Side-chain replacements in a minibinder against the ferric uptake regulation protein

The target, bacterial ferric uptake regulation protein: MATPVAKTYDWKPALRTHGLRATPSTLATLQCLEHASQAMSHDDLTQQLGEQAPDRVTLYRILERLMQASIVQRYTDSARTQRFALTLRATVGLFECDNCHHVIPIERDPTLEAAIGLVKSHLTGHGMTEREITLSSHGICPNCNRTISK

The starting binder, a 64-residue helical minibinder: SEEDEREWEALLEEYRRLYREVPEDSPELRRLRFRMYGVAQRLGVSVMQAAYALQLEGDKIAAQ

Backbone model:
Amino acid sequence: MATPVAKTYDWKPALRTHGLRATPSTLATLQCLEHASQAMSHDDLTQQLGEQAPDRVTLYRILERLMQASIVQRYTDSARTQRFALTLRATVGLFECDNCHHVIPIERDPTLEAAIGLVKSHLTGHGMTEREITLSSHGICPNCNRTISK
Amino acid sequence: SEEDEREWEALLEEYRRLYREVPEDSPELRRLRFRMYGVAQRLGVSVMQAAYALQLEGDKIAAQ
């Protein structure tokens, strides 16, 4: 029956579009991220890949190339750990739940875009050249709020 | 539950249809995604997984 989890995705055409080789390590890394319920650290990926994990430098290079292609994005979690997830193009940031640790995308909308624009104006008004603004947030997610409130 | 699975399928069909008609960042699709995230959570699927699944559906439609 239908489930909210994506079925096996063929990454080869997407990788080819960005001039990337579909090596076994790259495909395995994407499959890990595809099926993860939350953003994965480098150590999480190494552990999940097991004996088929590439060495640390190679895995970092794979992630870097995937980030340059905008297939993967990087976050810094509340513990200052770098985490990786597949890019969600309709988001402006991420929310991490302090209780369940699930990561929830903050979806892009005109009100949030306007708020980000105010931050950009503040920075440029003080003489800065803004290159990137990311939203990181944490707190209690809706599901955990229902459980805790009761 | 079987009811939640049927609801997901119905919403997914609506998502596919609407994706062809409005921009991905439209309020209609945002509202639909939020409803689907709720259904996904009832099915034991994280919002991150559901969001990615819907992005892939959009990619398939765009690739034709």

In the starting model, the binder's second helix lay by target E107, while its third reached a largely nonpolar surface formed by target W11, L86, L88, V103 and P105. Around this lay the target's N-terminal segment, the backbone of H35 to S37, and the charged loop residue R89.

Nothing here was measured: all structures and outcomes came from computational prediction. Each candidate was made from, and compared with, the best design so far, called the parent sequence. Replacements always refer to the binder.

1. R33Y and Q49E together gave a likely poorer binder than the parent sequence. In the second helix, R33 had formed a salt bridge with target E107; in the third, Q49 had hydrogen-bonded to the backbone of target H35. Tyrosine lacks the charge, and glutamate cannot donate a hydrogen bond to a carbonyl. Either loss could have mattered, but the candidate could not be placed reliably on the target, and it was discarded.

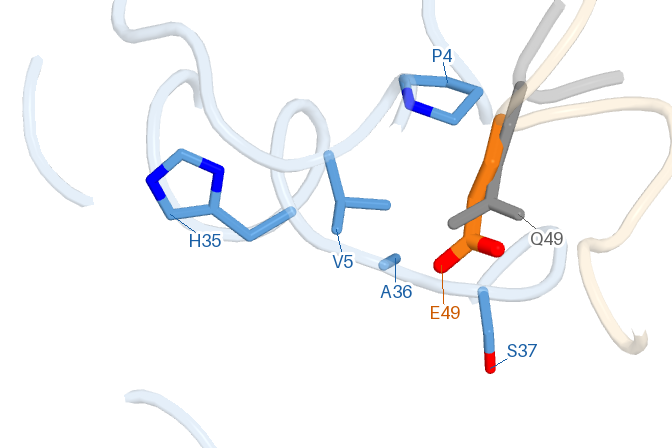
Q49E beside target H35, A36 and S37, with the old side chain gray, the new one orange and target residues blue. Dashes in these pictures mark polar contacts in a single prediction; the discussion ignores those that don't recur across predictions.

2. With Y19F and R33L, predicted binding moved downward. Y19, in the first helix, had only grazed target R89, whereas leucine at 33 removed the charge facing target E107. Again the binding geometry was uncertain, and the parent sequence stayed. The salt bridge was the likelier cause, being lost in both candidates, although R33 was never replaced alone.

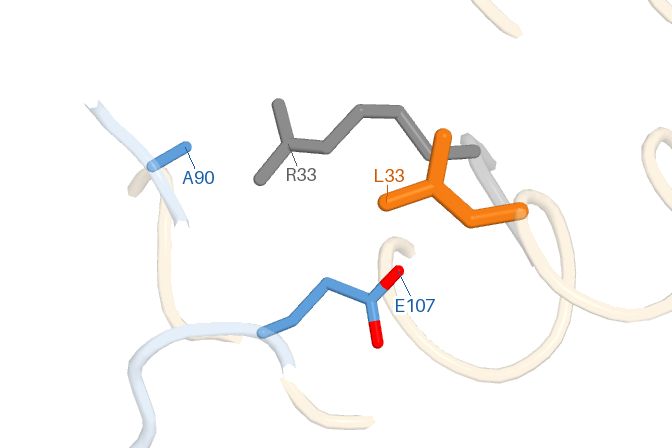
R33L with target A90 and E107.

3. The candidate carrying V47P and Y52F was predicted to bind more tightly than the parent sequence. At the start of the third helix, where proline is readily accommodated, P47 rested against target H102 and I104 instead of P105. F52 kept the tyrosine's contacts with target W11, L86 and L88 and added E34; this greasy patch plausibly had little use for a hydroxyl. Binder F34 also shifted from target E107 to P142. Both replacements were carried forward, their contributions unresolved.

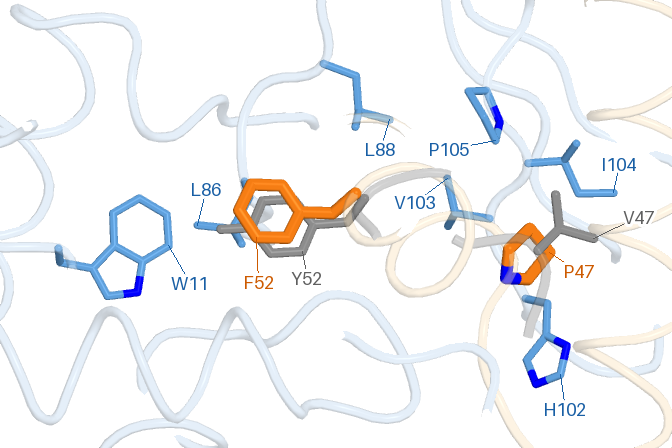
Y52F and V47P with target W11, L86, L88 and H102 to P105.

4. W8L left predicted binding essentially unchanged. The first-helix tryptophan had lain against target T3 and P4 and hydrogen-bonded to the T3 backbone, while leucine made no lasting contact. Binder A40 and L43 also lost target P4, though binder R42 gained a hydrogen bond to target N143. The contacts with the target's N-terminus therefore seemed to contribute little. W8 was retained.

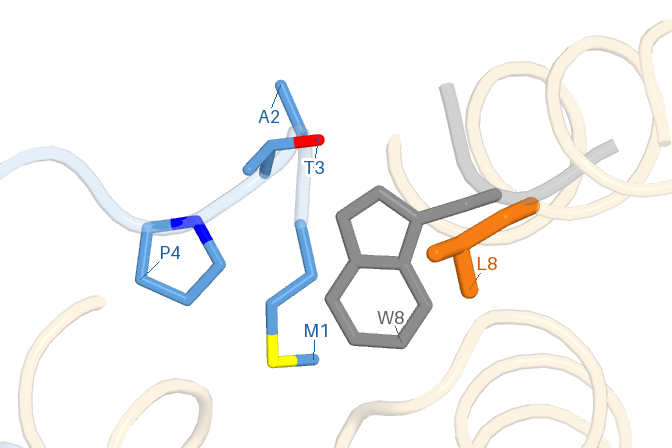
W8L beside target M1 to P4.

5. Set against the parent sequence, the G38M and M48L variant was superior in predicted binding. Glycine in the second helix had offered only a backbone hydrogen bond to target N143. Methionine kept it and laid a side chain across target I104, P142 and N143, presumably filling empty space while also favoring the helix. In the third helix, L48 held target V103 and P105 but gave up the methionine's reach to L88 and L94. The new contacts at 38 offered the readier explanation, but neither change was isolated. Both were kept.

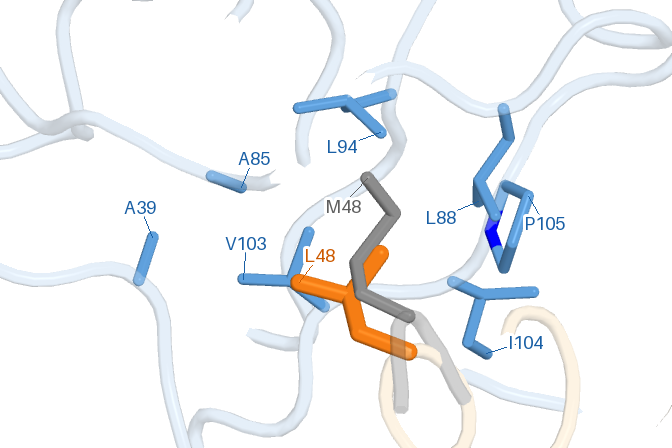
M48L among target L88, L94, V103 and P105.

6. What Y37E and F52D did to predicted binding was weaken it severely. Y37, in the second helix, had leaned on target P105 and hydrogen-bonded to E107, and F52 had covered target W11, L86 and L88. No dependable complex emerged, but on the earlier geometry one carboxylate would have faced another, and the second would have entered a hydrophobic patch. Either could explain the result, and neither was kept.

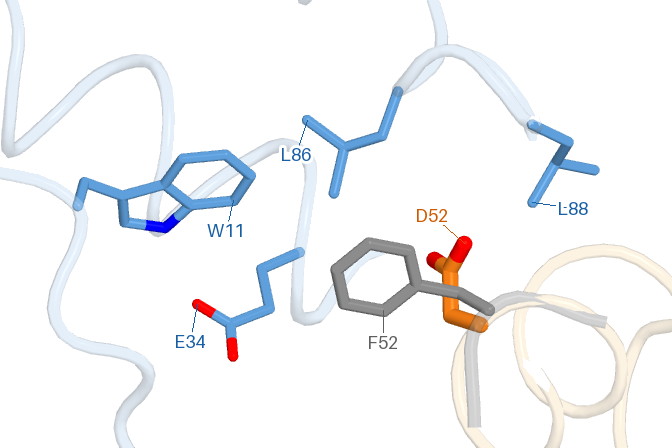
F52D, laid onto the earlier design's pose, with target W11, E34, L86 and L88.

7. R42I gave a binder likely on par with the parent sequence. This second-helix arginine had hydrogen-bonded to target N143, but close to the like charge of target R146. Isoleucine scarcely reached N143, so a lost hydrogen bond may have been offset by relieved repulsion. R42 stayed.

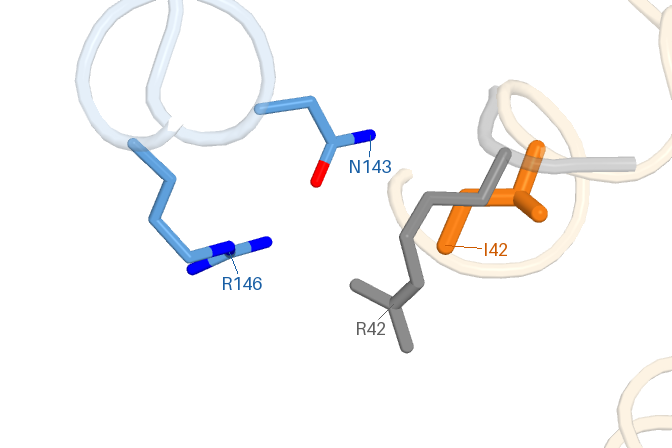
R42I near target N143 and R146.

8. With A53R and D59E, both in the third helix, predicted binding moved upward. Alanine had merely brushed target P4, whereas arginine hydrogen-bonded to the backbone of target H35 and A36. These residues lie where a target helix ends, and exposed carbonyls there would suit a long, positive donor. E59 preserved the aspartate's salt bridge with target R89, and binder L48 gained a backbone hydrogen bond with target V103. R53 looked the likelier contributor, though the two were only tested together. Both entered the parent sequence.

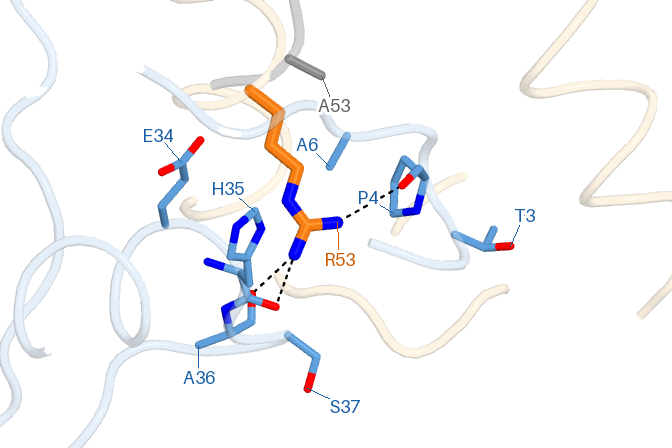
A53R beside target E34 to S37.

9. The candidate with L43P and L48M was a looser binder in the prediction. Neither residue at 43 held the target steadily, but proline could have distorted the end of the second helix, and nearby binder Q41 lost its hold on target N143. M48 reached target L94 and P105 while losing A85 and the backbone hydrogen bond with V103. The result agreed with a preference for leucine at 48 without proving one, and the pair was dropped.

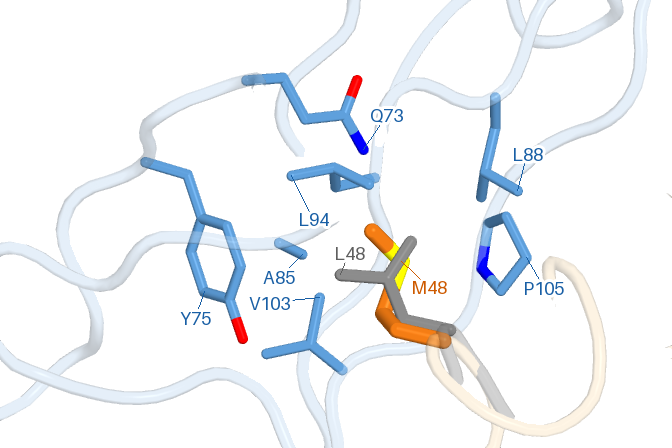
L48M among target A85, L88, L94, V103 and P105.

10. Q41S strengthened predicted binding. The second-helix glutamine had touched and hydrogen-bonded to both target H102 and N143; serine kept only the hydrogen bond to H102. Meanwhile binder S46 settled against H102, and binder L43 met target M1. The smaller side chain may have let the neighboring loop sit closer, since its own contacts did not explain the gain. It was carried forward.

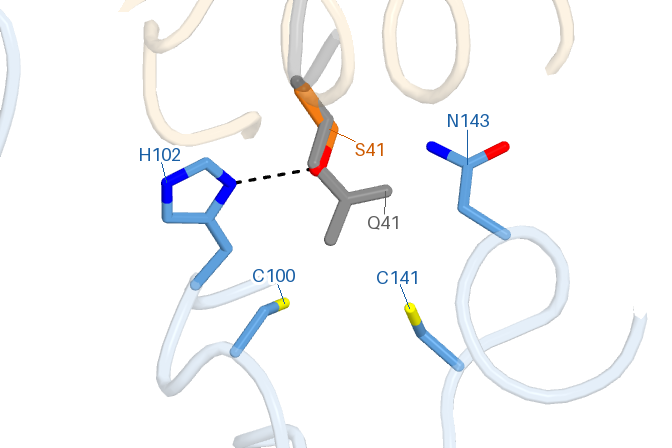
Q41S with target C100, H102, C141 and N143.

11. Compared with the parent sequence, the P47V and R53Y variant was far inferior in predicted binding. Valine still touched target H102 and I104 but lost V103. Tyrosine abandoned the backbone of target H35 and A36 for P4, V5 and A6, and binder S41 lost its hydrogen bond to H102. Nonpolar contact with the N-terminal segment appeared a poor exchange, though the damage could not be assigned to one replacement. Both were rejected.

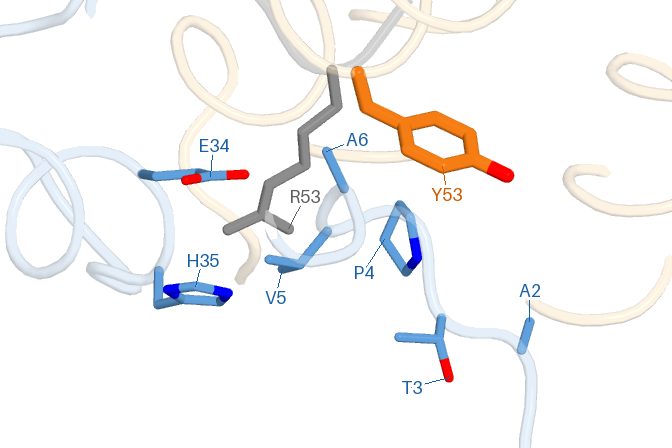
R53Y with target P4, V5, A6 and H35.

12. The effect of S46N and K60P was to weaken predicted binding. In the loop before the third helix, N46 kept the serine's hydrogen bonds to the backbone of target S37 and V103 and added one to Q38. Position 60 had no persistent contact in either form, but proline there could have disrupted the third helix. Binder R53 lost its bond to target A36, and binder Q49 its contact with Q38. Helix strain or crowding at 46 might have been responsible; neither replacement was kept.

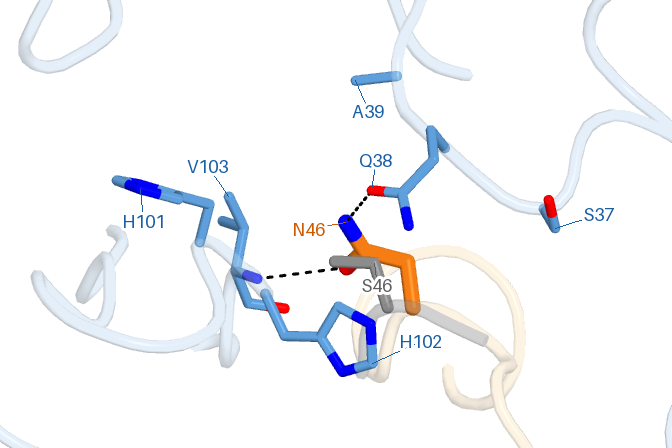
S46N among target S37, Q38, H102 and V103.

13. P47W and R53V produced a likely far poorer binder, with no trustworthy placement on the target. P47 had fitted against target H102, V103 and I104, where tryptophan was probably too bulky. Valine's side chain could not supply the hydrogen bonds from R53 to target H35 and A36. The parent sequence stood.

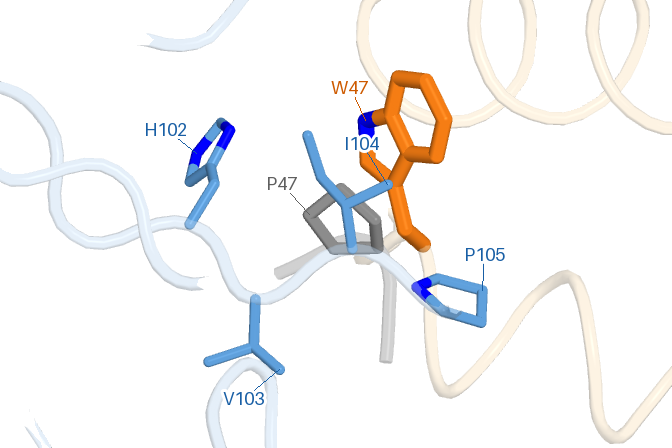
P47W against target H102 to P105.

14. With W8Y and R53D, predicted binding went down. By now W8 had no stable contact with the target, and tyrosine made none. Aspartate at 53, short and negative, lost the bonds to target H35 and A36, and binder S46 lost its bond to target V103. Since W8L had been tolerated, position 53 was the likelier cause. The candidate was set aside.

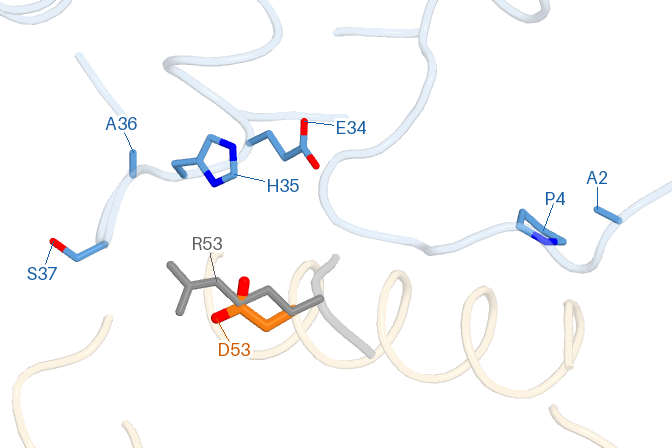
R53D beside target E34 to S37.

15. The Y37K candidate was modelled as a looser binder than the parent sequence. Lysine still touched target P105 and turned the hydrogen bond with E107 into a salt bridge, but binder M38 lost contact with target N143, and binder S46 with H102. Charge complementarity was thus not enough; the rigid ring probably seated the helix better than a flexible chain could. Y37 stayed.

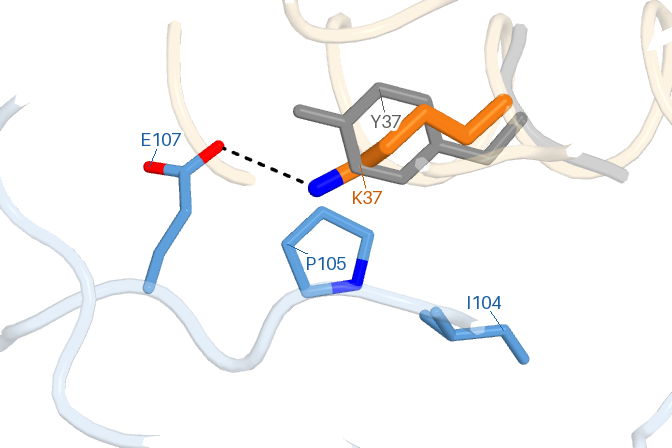
Y37K with target I104, P105 and E107.

16. R53H and Q55E weakened predicted binding. Histidine bonded to the backbone of target E34 instead of H35 and A36. Further along the third helix, E55 kept the glutamine's bond to the backbone of target R89 but lost that to T87, as expected if the amide had been the donor. Binder S46 again let go of target H102 and the V103 backbone. Both replacements were discarded.

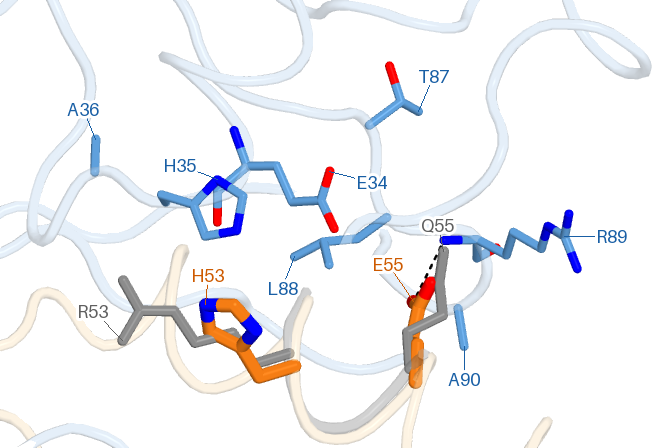
R53H and Q55E with target E34 to A36 and T87 to R89.

17. In predicted binding, the L12V and E59T variant was indistinguishable from the parent sequence. Position 12, in the first helix, made no regular target contact before or after. Threonine gave up the salt bridge with target R89, suggesting that this peripheral pairing was dispensable. The parent sequence was retained.

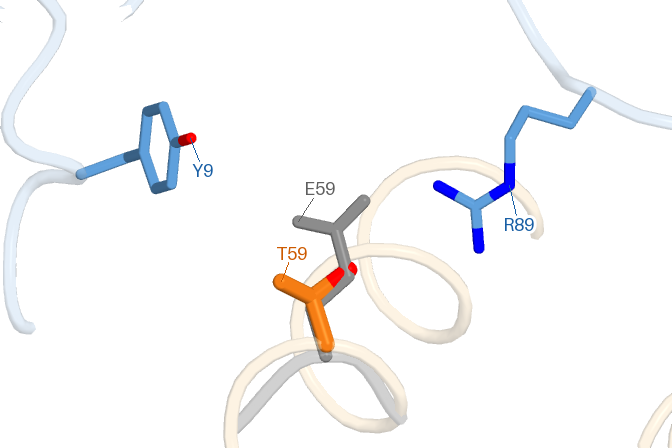
E59T near target Y9 and R89.

The best design overall was candidate 10, carrying G38M, Q41S, V47P, M48L, Y52F, A53R and D59E. It was predicted to bind far better than the starting design, with a confidently modelled interface.

Its sequence: SEEDEREWEALLEEYRRLYREVPEDSPELRRLRFRMYMVASRLGVSPLQAAFRLQLEGEKIAAQ

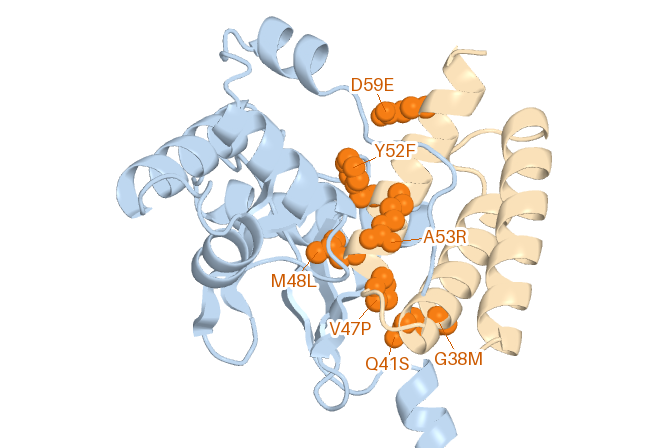
The final complex, with the target pale blue, the binder pale orange and side chains that differ from the start as orange spheres.

The predictions favored a nonpolar center on the binder: M38 over target I104 and P142, a compact P47 against H102 to I104, L48 against L88 and V103, and F52 on W11, L86 and L88. Around it they favored R33 and the aromatic Y37 facing target E107, a small polar S41 at H102, and hydrogen-bond donors for the target's backbone, namely S46, Q49, Q55 and the long, positive R53. Binder positions 8, 12, 42 and 59 tolerated the changes that tested them most directly.

The predictions disfavored candidates with acids at 37, 49, 52, 53 or 55, lysine at 37, loss of either R33 or R53, great bulk at 47, or proline at 43 or 60. Most of these preferences rested on paired replacements; the cleanest evidence was for serine over glutamine at 41 and tyrosine over lysine at 37.